# Editing an antibody Fv against a bacterial nucleotidyltransferase domain

The target was a bacterial nucleotidyltransferase domain-containing protein. Its site spanned helices, strands and loops, mixing hydrophobic side chains with many acidic ones.

Target sequence: MAPVDISKVKSFLAEKEKKRERQLKERLKKAHADFLSIVRMIIDKYNPRKIYQWGSLIHSEHFSELSDIDIALEGISSVEQLFQLYGDAMKMTDFPLDIVEIEKLEPEFRKIIIEHGKLIYEREDKNIGSD

Starting Fv: VH: EVQLVQSGAEVKKPGESLKISCKGSGYTFTEYFIGWVRQMPGKGLEWMGVIYPYNSVTRYSPSFQGQVTISADKSISTAYLQWSSLKASDTAMYYCARQPTNGLSPRTSHVMYVWGKGTTVTVSS VL: QSVLTQPPSASGTPGQRVTISCSGSSSNIGGSRVYWYQQLPGTAPKLFIYRNNIRLSGVPDRFSGSKSGTSASLAISGLRSEDEADYYCAAFDDSLGAGVFGTGTKVTVL

Backbone model:
Amino acid sequence: MAPVDISKVKSFLAEKEKKRERQLKERLKKAHADFLSIVRMIIDKYNPRKIYQWGSLIHSEHFSELSDIDIALEGISSVEQLFQLYGDAMKMTDFPLDIVEIEKLEPEFRKIIIEHGKLIYEREDKNIGSD
Amino acid sequence: EVQLVQSGAEVKKPGESLKISCKGSGYTFTEYFIGWVRQMPGKGLEWMGVIYPYNSVTRYSPSFQGQVTISADKSISTAYLQWSSLKASDTAMYYCARQPTNGLSPRTSHVMYVWGKGTTVTVSS
Amino acid sequence: QSVLTQPPSASGTPGQRVTISCSGSSSNIGGSRVYWYQQLPGTAPKLFIYRNNIRLSGVPDRFSGSKSGTSASLAISGLRSEDEADYYCAAFDDSLGAGVFGTGTKVTVL
């Protein structure tokens, strides 16, 4: 029985881990690019009041191959527009997509998003923002 | 506050029809799904189906497709679960629960935070 | 049809740690978040753990949720008599296109 070559086993395991790290990094890049494209589309087409980023895209150390793109919206009240918005966003990514409406969340869920998320867009109110 | 008020207990015989109700209050009824859950005596929770009261689009679990009818009357903020011909095996507790639309994402819309107290249905000869 | 499988029962003496498993597949737990419901005797289920591991208001910190691969777990450290209830995991299943409940676990305090 030939002895096991420890250095070959270590080298194999190191290369396997390096490949995994590279693949996760590329998936994170793609997820973030899709997120930005979706946010831009939402702003341009649907004119929301606020957009928050939350979930695994904020905490990249917890990102996995199956993590959702998580977006929270405020200021879109039309049910027809929300249907269209979600349909448009679904076409822009192959990642699982979670879009929630802040006004329709239970208060406790809303608090979680505000405390753990990042406000990334807020529409300027013309009645207040006159220069 | 947000509430789902379910209709009272029912005692029926096999072959009879039945329609039980779930009335929502404290929120805009058409902005959320209403789901129905069966719990047979001593058994677990079973998702039966869901309705979007805004447009009355329904979806059923395969196990319940063709066995029950889910409907809603948005003018009175009420969802319904209905049988045309009850069986003894329909004896169970039936819950309604509010489900978020979440931009109609099915992956997150299954969550049930607000529940009715349930309607007991007993079907026996 | 995919079902989230839980042990039918779990038990412990007061102060013990009890763990409830929830076994799924790549079509459900593997690709989505896990929720836990507590059902006290004679009451409607109550959402208890949100998105794998977030305790909702009023849930003692001795309850903790976790997820790994295609399985999830609810742990109760320091078991108390008021923890005697039925516990259900839940997740979205891609192949069914629907949310699914686990088979349920009755926790008994001895």

All structures and outcomes were computed, not measured. Antibody residues are marked VH or VL, unmarked residues belong to the target, and numbering is sequential along each chain. Each candidate was compared with its parent, the best design up to that point.

## 1. VH Glu31Trp + VH Val57Asp

VH Glu31 in CDR-H1 lay against Lys104, while VH Val57 in CDR-H2 had no stable contact. Predicted affinity rose, and the candidate became the parent. The tryptophan also lay against Lys104, the aspartate stayed clear, and VH Arg107 gained a salt bridge to Asp68. An indole may cover lysine's aliphatic stem better, though neither edit was tested alone.

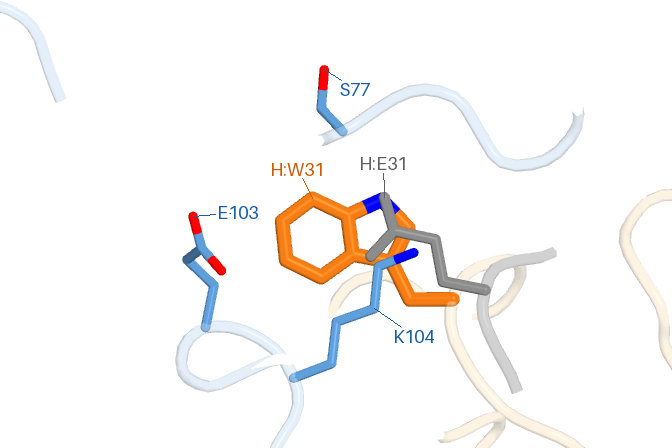
VH Glu31Trp near Ser77, Glu103 and Lys104, with the old side chain gray, the new one orange and target residues blue. Here and below, any dashes link polar atoms that lie close in one sampled model; the text goes by what most predictions agree on, which may be fewer bonds.

## 2. VH Tyr54Thr + VH Arg107Val + VL Tyr50Trp

VH Tyr54 touched Val79 and hydrogen-bonded to Glu80, and VH Arg107 in CDR-H3 met Asp68 and Pro96. Framework residue VL Tyr50 rested on Phe109 and Ile112. Predicted binding was much stronger, and all three edits were carried forward. Both edited VH positions lost contacts, but VL Trp50 added Trp54, and VH Trp31 reached Ser77 and Ser78. The larger VL ring plausibly filled its hydrophobic patch better.

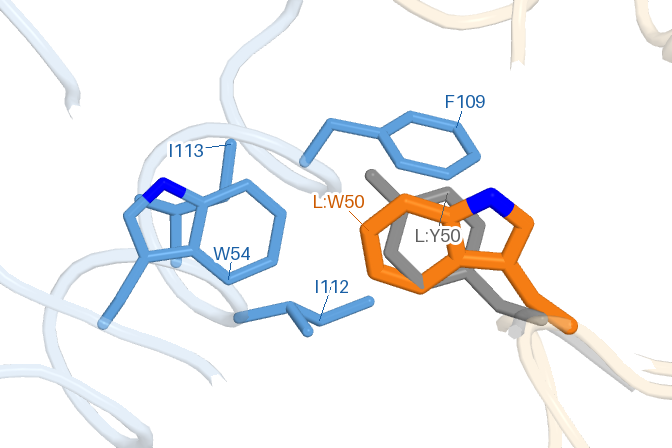
VL Tyr50Trp with Trp54, Phe109, Ile112 and Ile113.

## 3. VH Ser105Val + VL Gly31Tyr + VL Arg33Glu

VH Ser105 touched Tyr86. In CDR-L1, VL Gly31 grazed Leu66 and VL Arg33 formed salt bridges with Asp68 and Asp70. The candidate ranked worse and was dropped. The valine added Leu97 and Asp98 and the tyrosine reached Pro96, but VL Glu33 faced two aspartates. Repulsion probably outweighed the added packing.

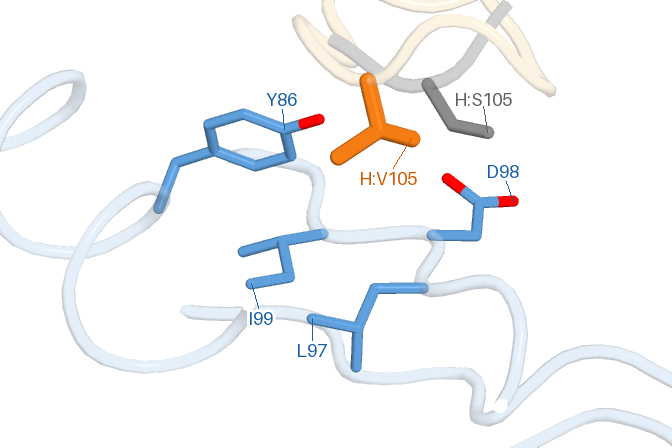
VH Ser105Val with Tyr86, Leu97, Asp98 and Ile99.

## 4. VH Tyr32Trp + VH Gly103Ala + VH Thr108Ser + VL Gly31Asn

VH Tyr32 hydrogen-bonded to the Lys104 backbone, and VH Thr108 lay on Asp98. VH Gly103 skimmed the Asp98–Val100 strand, and VL Gly31 skimmed Leu66. The set was predicted to be highly damaging. All three new VH residues made contacts, but VH Trp31 lost Ser77, Ser78 and Leu82. A second bulky indole next door may have displaced it.

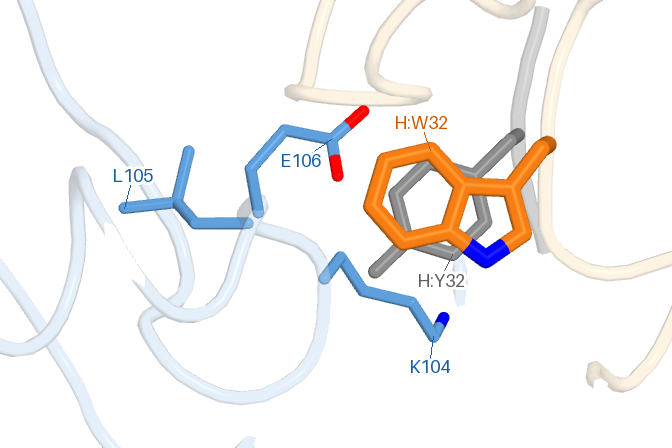
VH Tyr32Trp with Lys104, Leu105 and Glu106, the old binder overlaid on the new pose.

## 5. VH Pro100Gln + VH Thr101Arg + VH Ser105Ala

In CDR-H3, VH Pro100 touched Phe109, VH Thr101 touched Leu105 and Phe109, and VH Ser105 touched Tyr86. Predicted affinity fell sharply. The arginine paired with Glu101 but approached the like-charged Lys104, the alanine lost contact, and the pose shifted. Long polar side chains may fit this hydrophobic spot poorly.

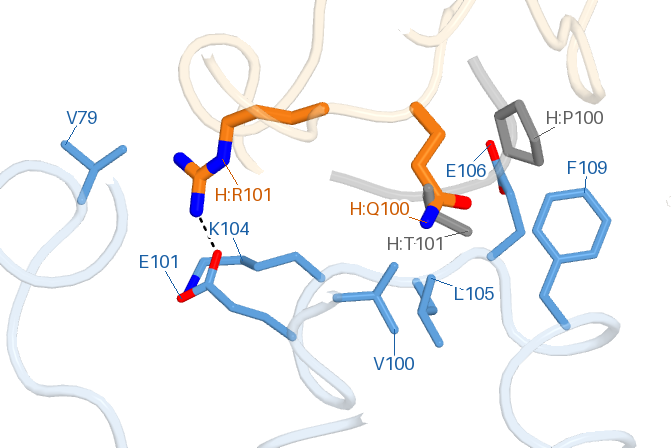
VH Thr101Arg + VH Pro100Gln near Glu101, Lys104, Leu105 and Phe109, the old binder overlaid on the new pose.

## 6. VH Arg98Gln + VH Asn102Leu

VH Arg98 formed a salt bridge with Glu106, and VH Asn102 hydrogen-bonded to the Glu101 backbone. By the model, this candidate was far less likely to bind. It could not be placed reliably, perhaps because glutamine lacks the charge and leucine the hydrogen-bonding side chain.

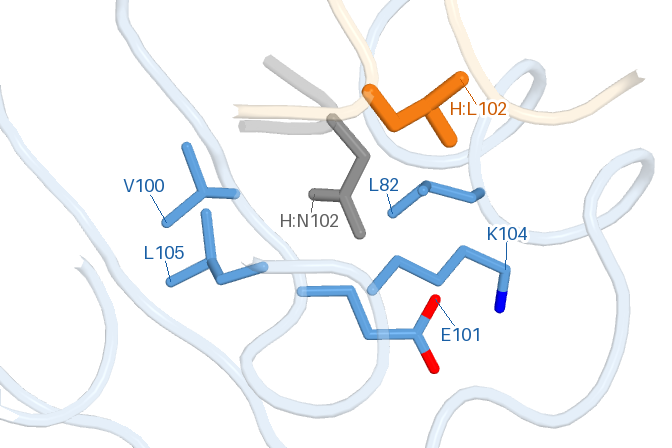
VH Asn102Leu near Val100, Glu101, Lys104 and Leu105.

## 7. VH Tyr32Phe + VH Thr54Tyr + VH Val107Arg + VL Gly30Arg

VH Tyr32 bonded to the Lys104 backbone and VH Thr54 touched Val79, while VH Val107 and VL Gly30 only brushed Asp68 and Leu66, respectively. The combination was predicted to be advantageous and became the parent.

VH Phe32 packed against Lys104 and Leu105, VH Tyr54 covered Val79, Glu80 and Phe83, and VH Arg107 regained Pro96. VL Arg30 remained peripheral. VH Leu104 and VH Ser105 gained backbone hydrogen bonds to Asp98. Broader aromatic packing probably helped. Two edits were reversions, which suggested, without isolating it, that VL Trp50 had driven the gain in candidate 2.

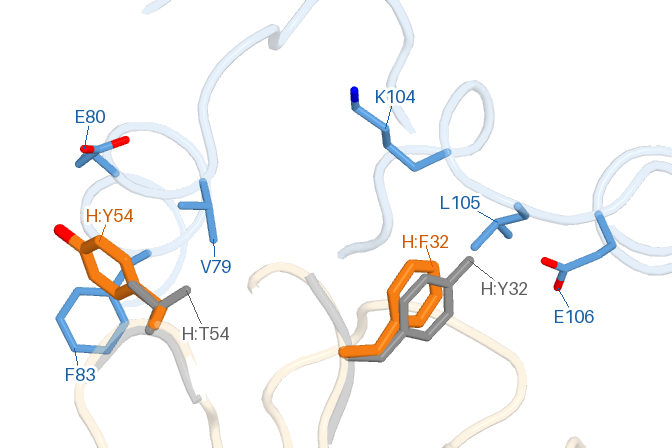
VH Thr54Tyr + VH Tyr32Phe with Val79, Glu80, Phe83, Lys104 and Leu105.

## 8. VH Tyr113Phe + VL Ser57Asp

VH Tyr113 lay on Phe109 and hydrogen-bonded to Glu108, which VL Ser57 in CDR-L2 also bonded through its backbone. The edits were predicted to be tolerated, with little change, and the parent was retained. Ring packing and the backbone bond survived, apparently mattering more than the lost hydroxyl or the new negative charge beside Glu108.

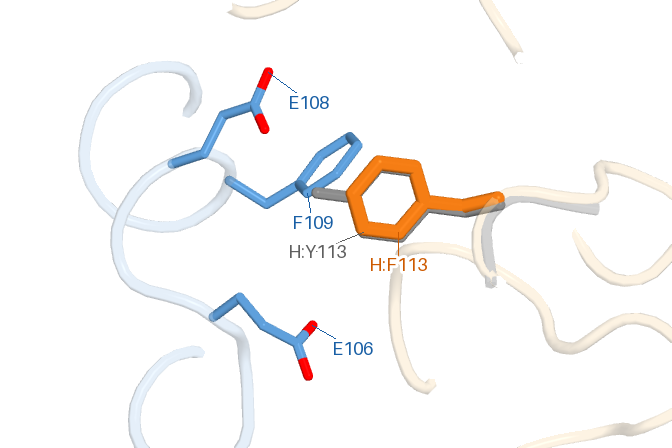
VH Tyr113Phe with Glu106, Glu108 and Phe109.

## 9. VH Phe32Tyr + VH Arg98Ile + VH Arg107His + VL Leu56Asn

VH Phe32 touched Lys104 and Leu105, VH Arg98 paired with Glu106, VH Arg107 met Pro96, and VL Leu56 covered Glu108 and Phe109. The candidate ranked far worse, and no dependable pose emerged. As in candidate 6, the charge facing Glu106 was gone, a likely but unproven cause.

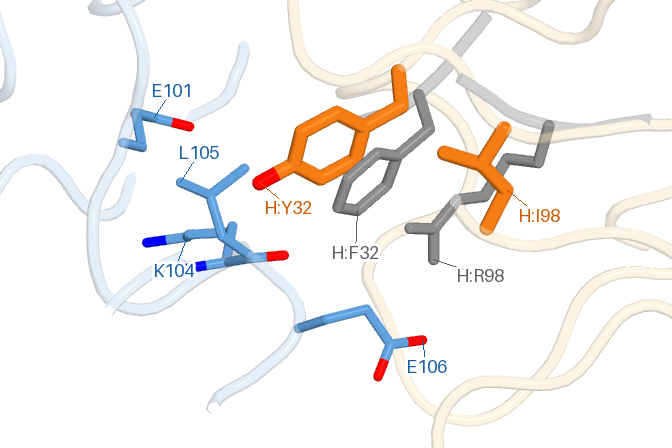
VH Phe32Tyr + VH Arg98Ile near Lys104, Leu105 and Glu106.

## 10. VH Arg98Lys + VH Pro100Arg + VH Tyr113Val + VL Ser57Asn

VH Arg98 paired with Glu106, VH Pro100 and VH Tyr113 shared Phe109, and VH Tyr113 and VL Ser57 bonded to Glu108. Predicted binding was much weaker. The lysine and asparagine preserved their predecessors' contacts, and VH Arg100 left Phe109 for a salt bridge with Asp98. The valine touched only Phe109. Removing two rings from around that residue probably cost more than the new ion pair returned.

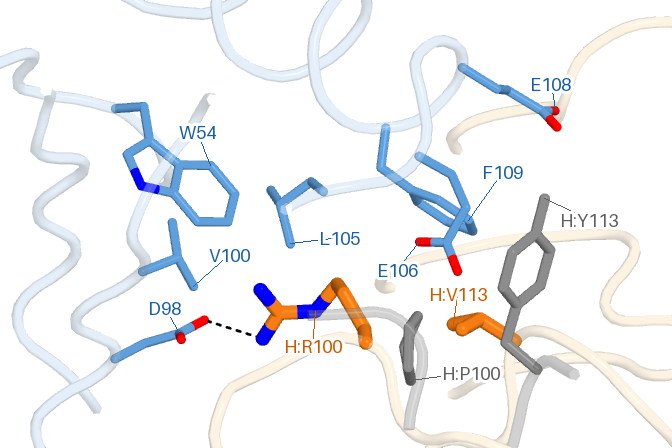
VH Pro100Arg + VH Tyr113Val near Asp98, Glu108 and Phe109.

## 11. VH Asn102Asp + VH Tyr113Val + VL Arg51Lys

VH Asn102 bonded to the Glu101 backbone, and VH Tyr113 met Glu108 and Phe109. VL Arg51 lay on Trp54 and paired with Asp70. Predicted affinity fell steeply, and the placement became uncertain. Aspartate lacks asparagine's hydrogen-bond donor and could repel Glu101, though the other edits may have contributed.

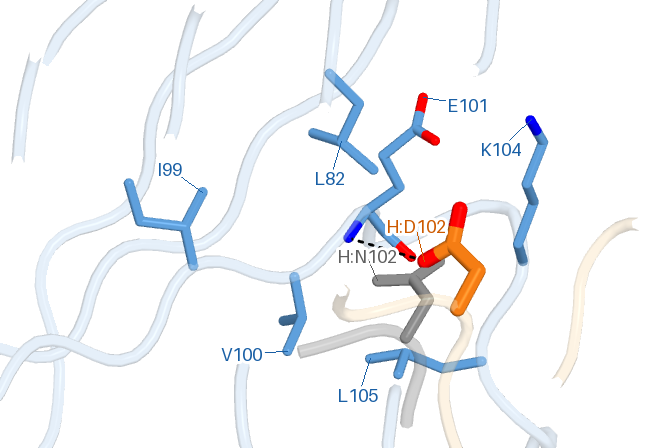
VH Asn102Asp near Ile99, Val100, Glu101 and Lys104.

## 12. VH Phe32Gln + VL Leu56Asp

VH Phe32 packed against Lys104 and Leu105, and VL Leu56 against Glu108 and Phe109. The pair was predicted to be severely damaging. Both replacements made only glancing contact, and VL Ser57 lost its bond to Glu108. Polar groups presumably could not replace the hydrophobic cover.

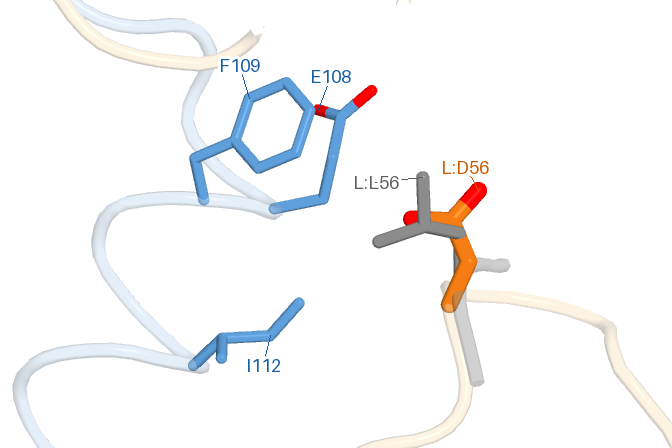
VL Leu56Asp with Glu108, Phe109 and Ile112.

## 13. VL Arg51Ala + VL Leu56Tyr

In CDR-L2, VL Arg51 engaged Trp54 and Asp70, and VL Leu56 touched Glu108 and Phe109. The model rated this candidate much less likely to bind. The tyrosine kept both of leucine's partners, whereas the alanine kept neither of arginine's, making the missing arginine the likelier cause.

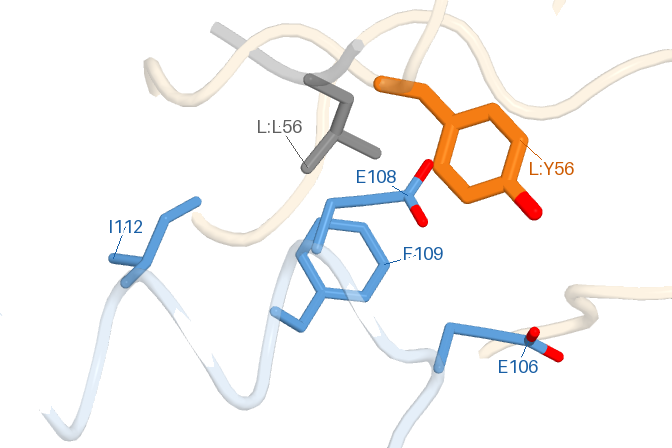
VL Leu56Tyr with Glu106, Glu108, Phe109 and Ile112.

## 14. VH Trp31Ser + VH Asn102Gln

VH Trp31 spanned Ser77, Ser78, Val79, Leu82, Glu101 and Lys104, while VH Asn102 bonded to the Glu101 backbone. The candidate ranked far below the parent. The serine lost contact, the glutamine moved to Val100 and Leu105 without that bond, and the pose shifted. Either loss could have loosened the fit.

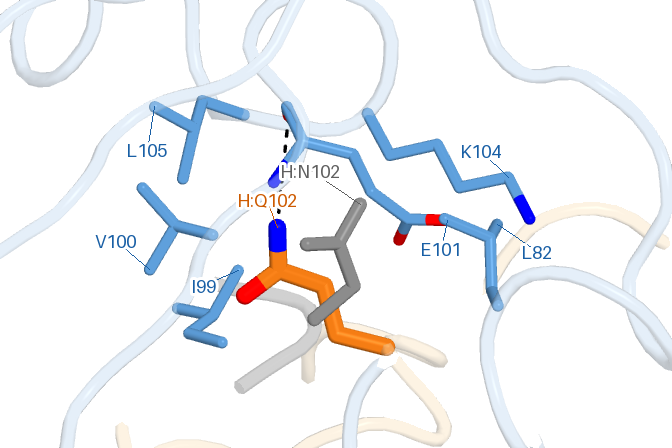
VH Asn102Gln near Val100, Glu101 and Leu105.

## 15. VH Asn55Ser + VH Gly103Ser + VH Tyr113Ile + VL Arg30Leu

VH Asn55 grazed Phe83, VH Gly103 the Asp98–Val100 strand, and VL Arg30 Glu65 and Leu66. VH Tyr113 engaged Glu108 and Phe109. Predicted binding weakened greatly. VH Ser55 touched Phe83, VH Ile113 kept only Phe109, and VL Leu30 was unengaged. VH Ser103 bonded to Asp98, but VH Leu104 lost its own bond there. The strand may leave little room beyond glycine, although the contacts identified no single cause.

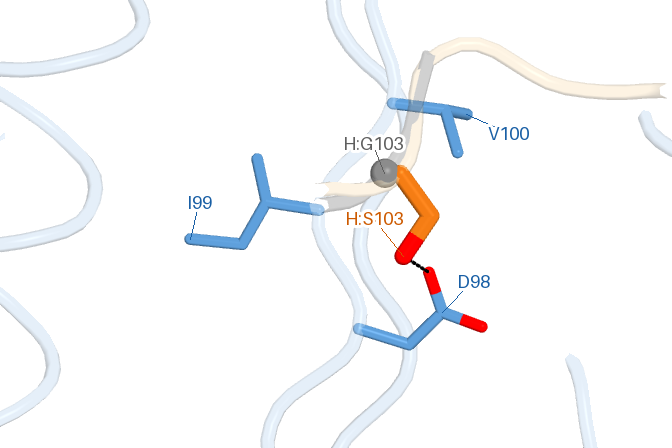
VH Gly103Ser with Asp98, Ile99 and Val100.

## 16. VH Trp31Glu + VH Phe32Tyr + VL Gly31Ser

VH Trp31 and VH Phe32 together covered a surface from Ser77 to Leu105, and VL Gly31 brushed Leu66. Predicted affinity dropped heavily. The restored starting residues hardly reached the target, the serine made no stable contact, and the pose moved. Since VH Tyr32 had served in earlier parents, losing the tryptophan was the more probable explanation.

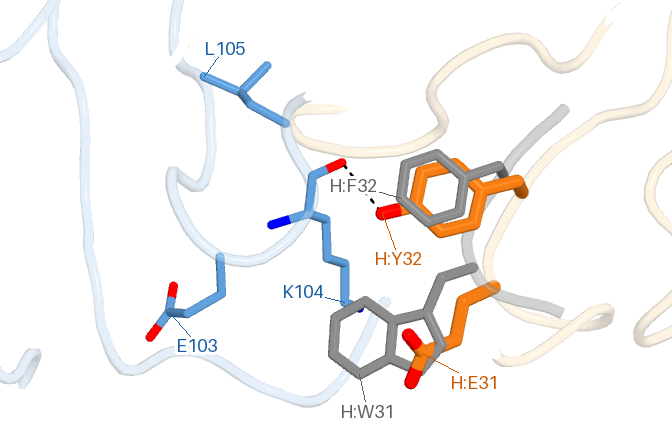
VH Trp31Glu + VH Phe32Tyr with Glu103, Lys104 and Leu105, the old binder overlaid on the new pose.

## 17. VL Arg33Ser + VL Trp50Phe

VL Arg33 touched Leu66 and paired with Asp68 and Asp70, while VL Trp50 covered Trp54, Phe109, Ile112 and Ile113. The candidate ranked much worse. The serine made no lasting contact, and the phenylalanine fell short of Ile113. Lost charge pairing and reduced packing may both have counted.

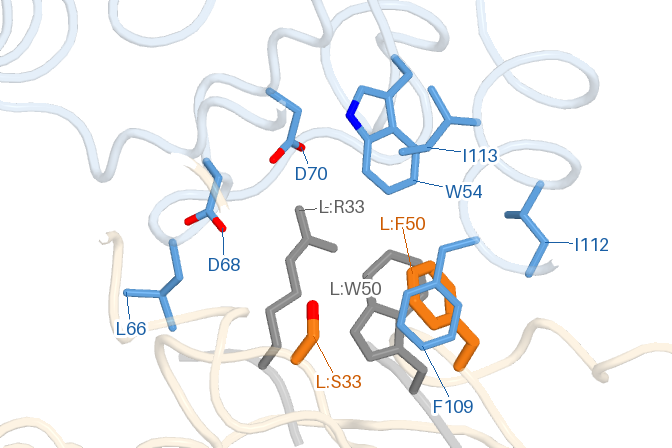
VL Trp50Phe + VL Arg33Ser with Trp54, Asp68, Asp70, Phe109, Ile112 and Ile113.

## What the predictions favored

Candidate 7 was the best design, ranking far above the start with a confidently modelled interface. It carried VH Glu31Trp + VH Tyr32Phe + VH Val57Asp + VL Gly30Arg + VL Tyr50Trp.

Final Fv: VH: EVQLVQSGAEVKKPGESLKISCKGSGYTFTWFFIGWVRQMPGKGLEWMGVIYPYNSDTRYSPSFQGQVTISADKSISTAYLQWSSLKASDTAMYYCARQPTNGLSPRTSHVMYVWGKGTTVTVSS VL: QSVLTQPPSASGTPGQRVTISCSGSSSNIRGSRVYWYQQLPGTAPKLFIWRNNIRLSGVPDRFSGSKSGTSASLAISGLRSEDEADYYCAAFDDSLGAGVFGTGTKVTVL

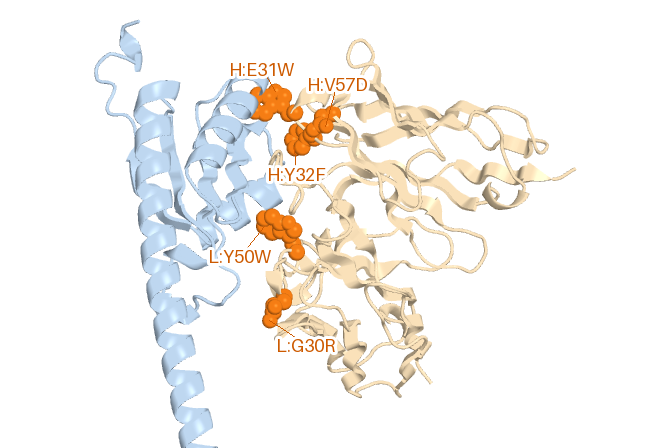
The final complex, with the target pale blue, the binder pale orange and side chains that differ from the start as orange spheres.

Because edits came in groups, single-position preferences remain inferences. The predictions favored tryptophan at VH 31, between Val79 and Lys104, and at VL 50, over Trp54, Phe109, Ile112 and Ile113. Smaller aromatics suited VH 32, VH 54 and VH 113, with VH Pro100 and VL Leu56 completing the cover on Phe109.

They also favored positive charge opposite the acids: VH Arg98 at Glu106, VL Arg33 at Asp68 and Asp70, and VL Arg51 at Asp70. Along the Asp98–Glu101 strand, they preferred VH Asn102 and VH Gly103 unchanged. Changes to avoid were neutralizing or reversing those charges, shrinking the tryptophans, crowding CDR-H3, and trading hydrophobic packing for polar groups, even where a new salt bridge resulted.